The target is a heavy-metal-associated domain-containing protein from Negativicutes.

Target sequence: MSFIGNFQIPTNTLDLFIRSVDISSYLPGRVRLYSNNLIGNADLEAQIQSQLGSFAEIDSVQTNVTSGSILILYTPERLRQNADLRKVEEYIMTHARRK

Starting minibinder sequence: SKELERKLKVLAVMLRGTIERNERKKKEELGRLSEEEIEVVNAVIRASKSDLKKIERALKNMGSTPDSAIRELIGAASRTLAFALLAYAAIFNN

Predicted starting complex, target first:
């Protein structure tokens, strides 16, 4: 078992990641992200897996530190239960793409 | 239970950061954001504030809150954070 000591997740590290991520493709239940900051960054990969992996409604989080890719699979039905999150998803579907 | 309490505390920090980040960007870019984009940012802020309020209540009442309810709240908050990230990327990173 490996301890990370008393380190807390720094808000500035997460903020830098959020500001650097692009949506490569989006379909309901399947989103692929890209982040240049993920390339070669095993510490960021571990933070992404730990934080997203705690999602009960997310089926899979696959990260690739060679390509900078993050693939998230989830069940769209759970989003229908939250009107605010449905609005967010509908916007993403019409405006967030990468070709 | 100690693991669940730790997860709630981490989620609360992340939700507070999400609220602050989105409120700041909305103010900074108000003149450049469309009405639809403003509505999406507001939806993220509302969902985050709602989750945060529930998490703060659960942390106060850990001894009387069933583990299943805490796990459900962790899932809901985690989902909110994931979509907050997607909305930020779609609205502010382009």
């Amino acid at each position: 078992m490996s301890f990370i000591g008393n380190f807390q997740i720094p808000t500035n590290t997460l903020d830098l990641f959020i500001r650097s991520v692009d949506i490569s493709s989006y379909l309901p239940g399947r989103v692929r992200l890209y982040s240049n900051n993920l390339i070669g960054n095993a510490d960021l990969e571990a933070q992404i897996q730990s934080q997203l992996g705690s999602f009960a409604e997310i089926d899979s989080v696959q990260t690739n530190v060679t390509s900078g890719s993050i693939l998230i699979l989830y069940t769209p039905e759970r989003l229908r239960q939250n009107a605010d999150l449905r609005k967010v998803e509908e916007y993403i579907m019409t405006h967030a793409r990468r070709k | 239970s100690k693991e669940l309490e730790r997860k709630l505390k981490v989620l609360a920090v992340m939700l507070r950061g999400t609220i602050e980040r989105n409120e700041r960007k909305k103010k900074e870019e108000l003149g450049r954001l469309s009405e639809e984009e403003i509505e999406v940012v507001n939806a993220v802020i509302r969902a985050s504030k709602s989750d945060l309020k529930k998490i703060e209540r659960a942390l106060k009442n850990m001894g009387s809150t069933p583990d299943s309810a805490i796990r459900e709240l962790i899932g809901a908050a985690s989902r909110t954070l994931a979509f907050a990230l997607l909305a930020y990327a779609a609205i502010f990173n382009n």

Every structure we discuss is predicted, and every binding outcome is computed from those structures rather than measured.

## Step 1: Position 83

We begin with binder Phe83 to Met, which seems to help predicted binding. From helix 3, phenylalanine rests against target Glu89 and Ile92. Methionine keeps Glu89 and trades Ile92 for Leu79, Leu85 and Val88, so a flexible chain may suit this hydrophobic patch better. Binder Glu72 also gains a salt bridge to target Arg78. This variant becomes the parent sequence.

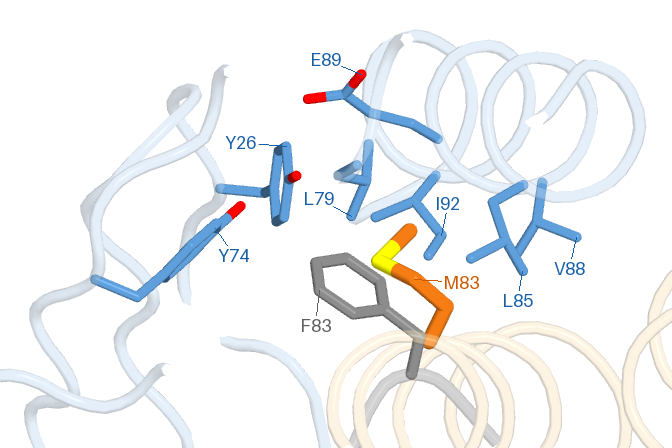
Binder Phe83 to Met, old side chain gray and new orange, with target residues including Leu79, Leu85 and Val88 in blue. Each close-up shows one of several predicted models, with close polar atoms joined by dashes; the text follows the consensus of the predictions, so the two can differ.

## Step 2: Position 89

With binder Ala89 to Phe, predicted binding deteriorates sharply. This helix 3 alanine sits against target Val21 and Ile23. The variant cannot be placed reliably on the target, so we can only infer that the ring lacks room. We keep alanine.

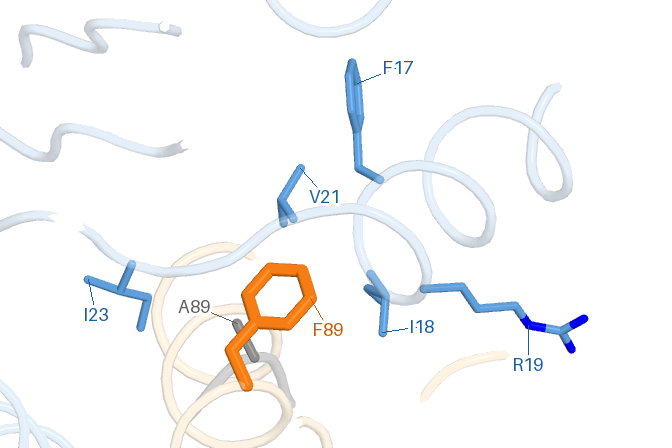
Binder Ala89 to Phe, with target Ile18, Val21 and Ile23.

## Step 3: Position 90

Changing Ala90 to Ile is expected to leave the binder weaker. Alanine, on helix 3, only grazes target Ile23 and Tyr91, while isoleucine engages both, plus Ile92, His95 and Ala96. But binder Glu37 loses its packing and hydrogen bond with target Tyr91, perhaps outweighing those gains. Alanine stays.

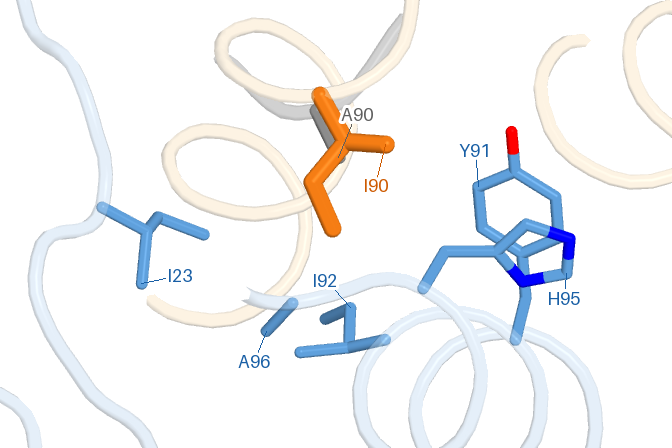
Binder Ala90 to Ile, with target Ile23, Tyr91, Ile92 and His95.

## Step 4: Position 93

The binder's Asn93 to Ser variant is predicted to bind far less avidly than the parent sequence. This loop asparagine hydrogen-bonds to the target backbone at Ile18 and Val21 and leans on Arg19. Serine bonds to the backbone at Ile18 and Arg19, but seems too short to preserve the Val21 bond or the packing. We retain asparagine.

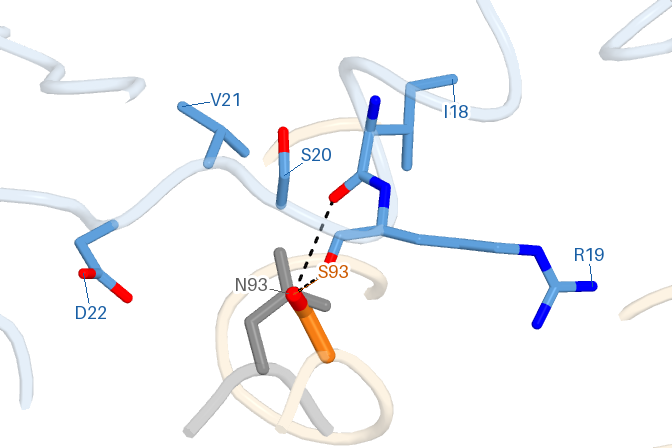
Binder Asn93 to Ser, with target Ile18, Arg19 and Val21.

## Step 5: Position 91

Consider binder Ile91 to Lys. Modelled affinity is greatly lowered. Isoleucine, on helix 3, lies against target Tyr91, and a charged side chain plausibly suits that spot poorly. With no trustworthy model of the new complex, that remains a guess. Isoleucine stays.

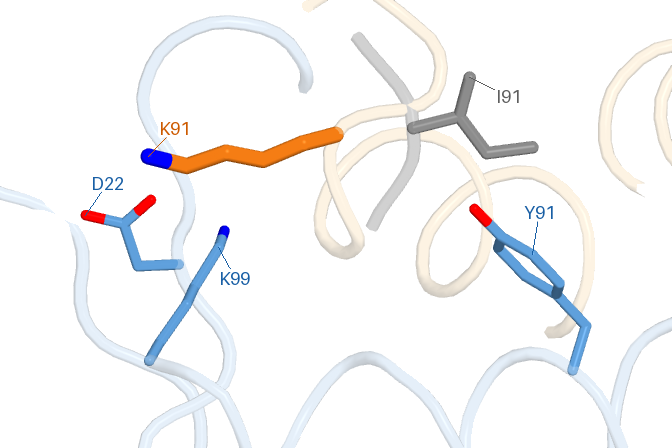
Binder Ile91 to Lys, with target Asp22, Tyr91 and Lys99.

## Step 6: Position 81

For binder Leu81 to Phe, the prediction is essentially no change. Leucine, on helix 3, touches target Phe55, whereas the new ring meets target Leu14 and Ile18. Binder Leu11 picks up Phe55, so the exchange may simply balance out. We keep leucine.

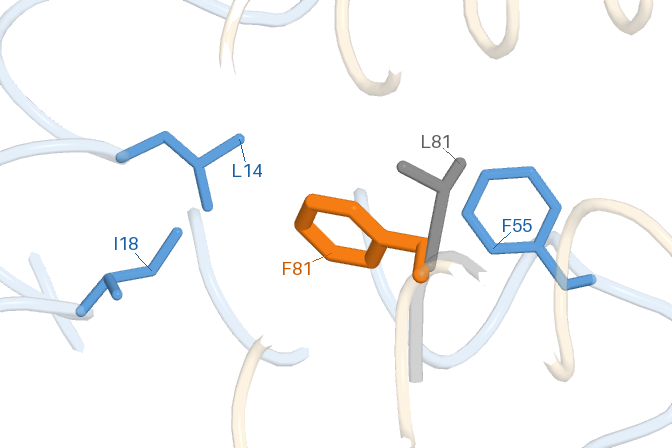
Binder Leu81 to Phe, with target Leu14, Ile18 and Phe55.

## Step 7: Position 43

Binder Ala43 to Ile seems to help predicted binding a great deal. From helix 2, alanine reaches only target Asp84, while isoleucine also reaches Lys87 and Val88, probably burying more nonpolar surface. Binder Arg46 also no longer sits near the like charge of target Lys87, which may contribute. We carry this substitution forward.

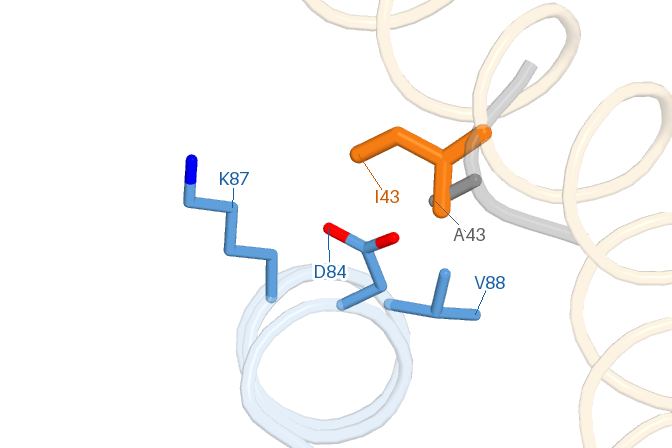
Binder Ala43 to Ile, with target Asp84, Lys87 and Val88.

## Step 8: Position 72

With binder Glu72 to Lys, computed binding falls far below that of the parent sequence. The helix 3 glutamate forms a salt bridge with target Arg78, while lysine finds no lasting partner. Reversing the charge likely removes a valuable attraction, and glutamate stays.

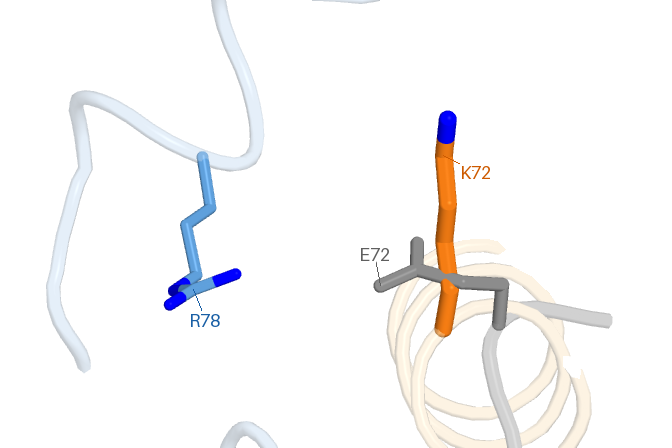
Binder Glu72 to Lys, with target Arg78.

## Step 9: Position 81

Changing Leu81 to Ala is expected to leave the binder about equally good. In the current parent sequence, leucine has no persistent target contact, and alanine makes none either. Binder Leu11 and Met14 settle against target Phe55, possibly making up for the lost bulk. We stay with leucine.

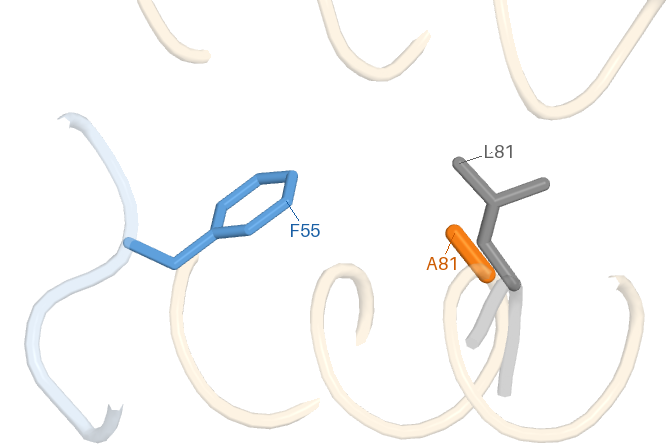
Binder Leu81 to Ala, with target Phe55.

## Step 10: Position 82

The binder's Ala82 to Leu variant is predicted to bind more avidly than the parent sequence. Alanine has no stable partner, but leucine extends from helix 3 to target Tyr74, plausibly filling space beside the ring. Binder Leu11 and Met14 also gain contact with target Phe55. Leucine joins the parent sequence.

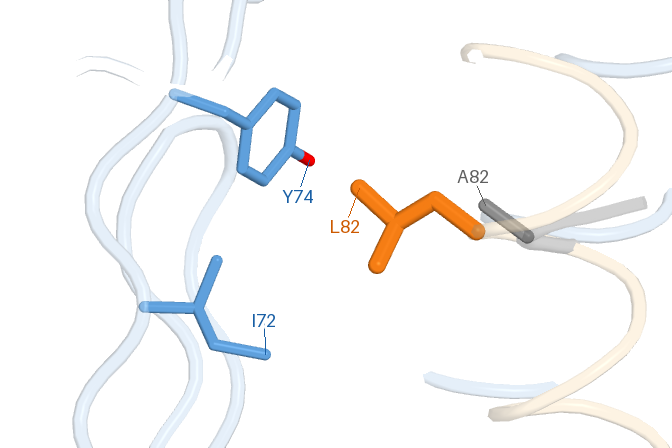
Binder Ala82 to Leu, with target Ile72 and Tyr74.

## Step 11: Position 6

Consider binder Arg6 to Gln. Modelled affinity is neither clearly raised nor lowered. Arginine, on helix 1, rests on target Ile4, and glutamine gives up that contact, suggesting it contributes little. The parent sequence stands.

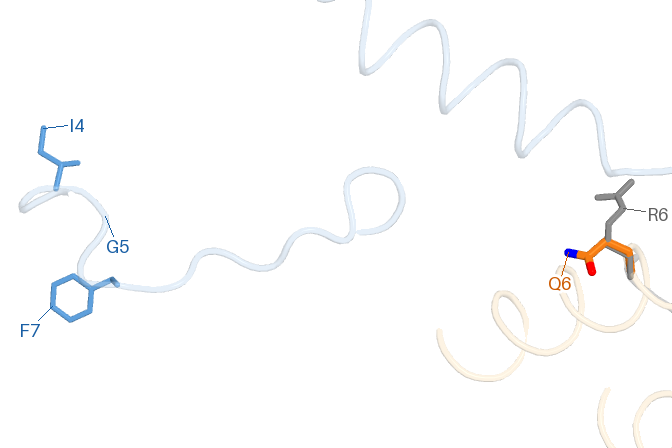
Binder Arg6 to Gln, with target Ile4, Gly5 and Phe7.

## Step 12: Position 82

For binder Leu82 to Lys, the prediction is a large loss. Lysine still lies against target Tyr74, but probably pays to bring a charge into nonpolar surroundings. Binder Glu72 also loses its salt bridge to target Arg78, and binder Ser78 its hydrogen bond to the backbone of target Ala56. We keep leucine.

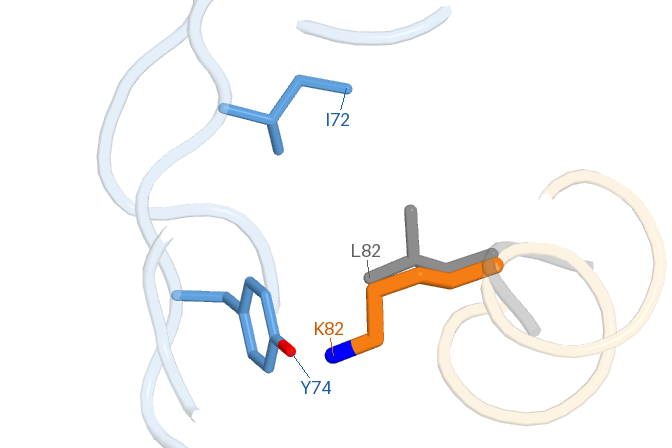
Binder Leu82 to Lys, with target Ile72 and Tyr74.

## Step 13: Position 79

Binder Arg79 to Ile seems not to matter for predicted binding. From helix 3, both side chains touch target Glu57, Arg78 and Leu79. Isoleucine forfeits a salt bridge to Glu57, but removes a like charge near Arg78 and reaches target Tyr74. These effects may cancel, and arginine stays.

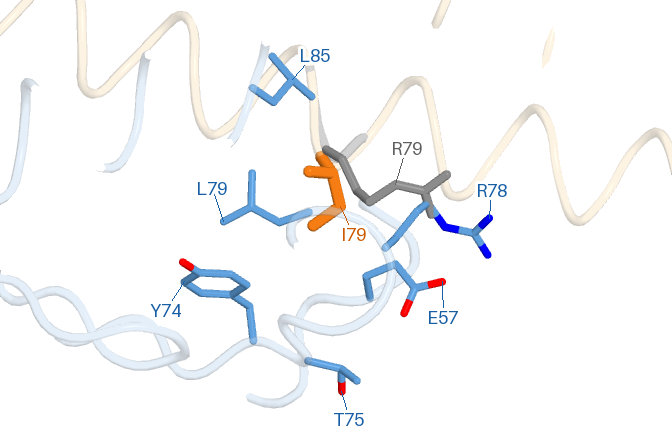
Binder Arg79 to Ile, with target Glu57, Tyr74, Arg78 and Leu79.

## Step 14: Position 94

With binder Asn94 to Asp, computed binding remains about the same. This terminal residue merely brushes target Lys99 before the substitution and target Asp22 afterward, so it is probably too peripheral for the charge to count. We retain asparagine.

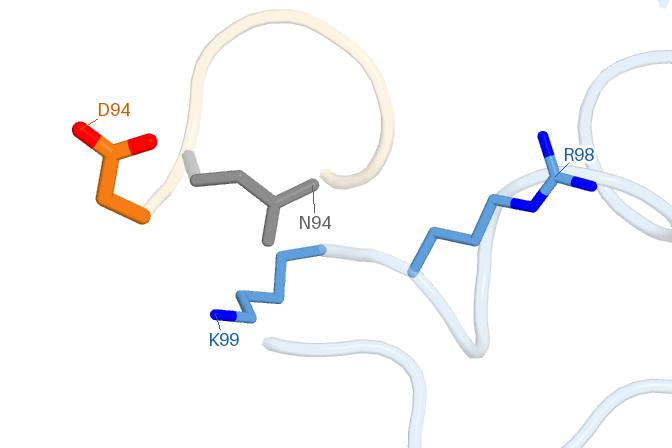
Binder Asn94 to Asp, with target Arg98 and Lys99.

## Step 15: Position 93

Changing Asn93 to Trp is expected to weaken the binder. Tryptophan still leans on target Arg19, but loses the backbone hydrogen bonds that asparagine now makes to Ile18, Arg19 and Val21. Binder Tyr88 also loses touch with target Arg19. Bulk apparently cannot replace the amide's bonding, so asparagine stays.

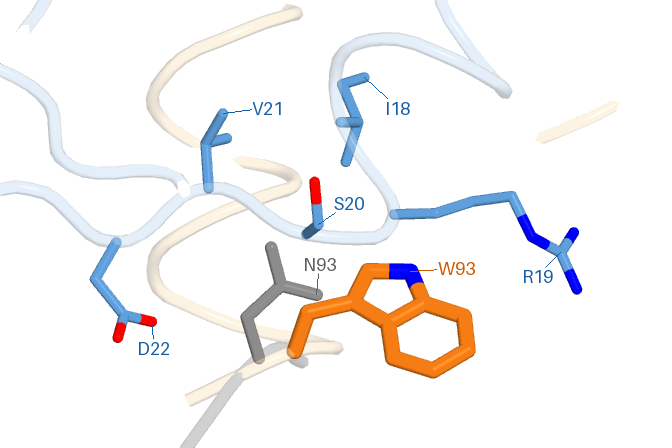
Binder Asn93 to Trp, with target Ile18, Arg19 and Val21.

## Step 16: Position 6

The binder's Arg6 to Gly variant is predicted to bind about as well as the parent sequence. As with glutamine, the contact with target Ile4 disappears, again suggesting a dispensable side chain. We do not carry the substitution forward.

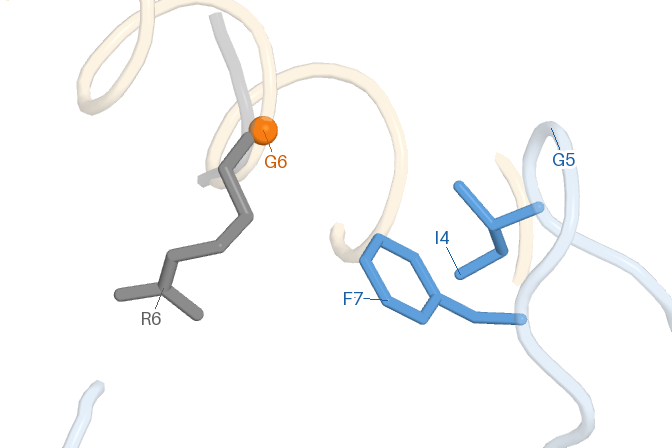
Binder Arg6 to Gly, with target Ile4, Gly5 and Phe7.

## What the predictions favor

The best design combines Phe83 to Met, Ala43 to Ile and Ala82 to Leu. It is predicted to bind far better than the start, with a confidently modelled interface.

Final sequence: SKELERKLKVLAVMLRGTIERNERKKKEELGRLSEEEIEVVNIVIRASKSDLKKIERALKNMGSTPDSAIRELIGAASRTLLMALLAYAAIFNN

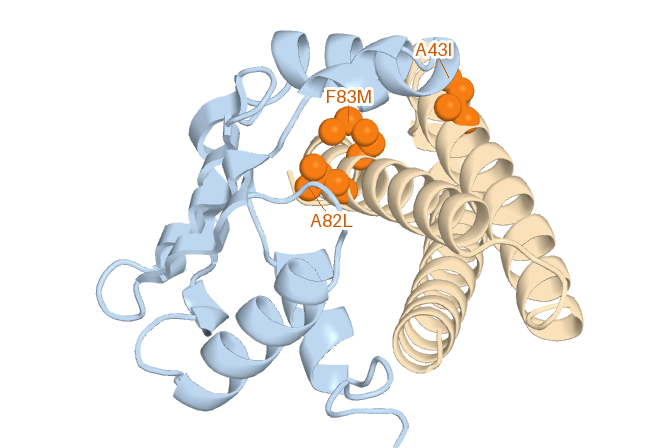
The whole final complex, target pale blue and binder pale orange, with side chains that differ from the start as orange spheres.

So what does this target want? The predictions favor well-fitted hydrophobic side chains on binder helices 2 and 3: isoleucine at 43 against target Asp84, Lys87 and Val88, leucine at 82 against target Tyr74, methionine at 83 among target Leu79, Leu85 and Val88, and isoleucine at 91 against target Tyr91. Binder Leu85 and Leu86 extend that surface, though no step tests them.

They also favor specific polar anchors: glutamate at binder position 72 for target Arg78, and asparagine at 93 for the target backbone around Arg19. Binder positions 6, 79, 81 and 94 tolerate the substitutions tried.

The changes to avoid in the binder, according to these predictions, are lysine at 72, 82 or 91, serine or tryptophan at 93, and bulky replacements for the alanines at 89 and 90.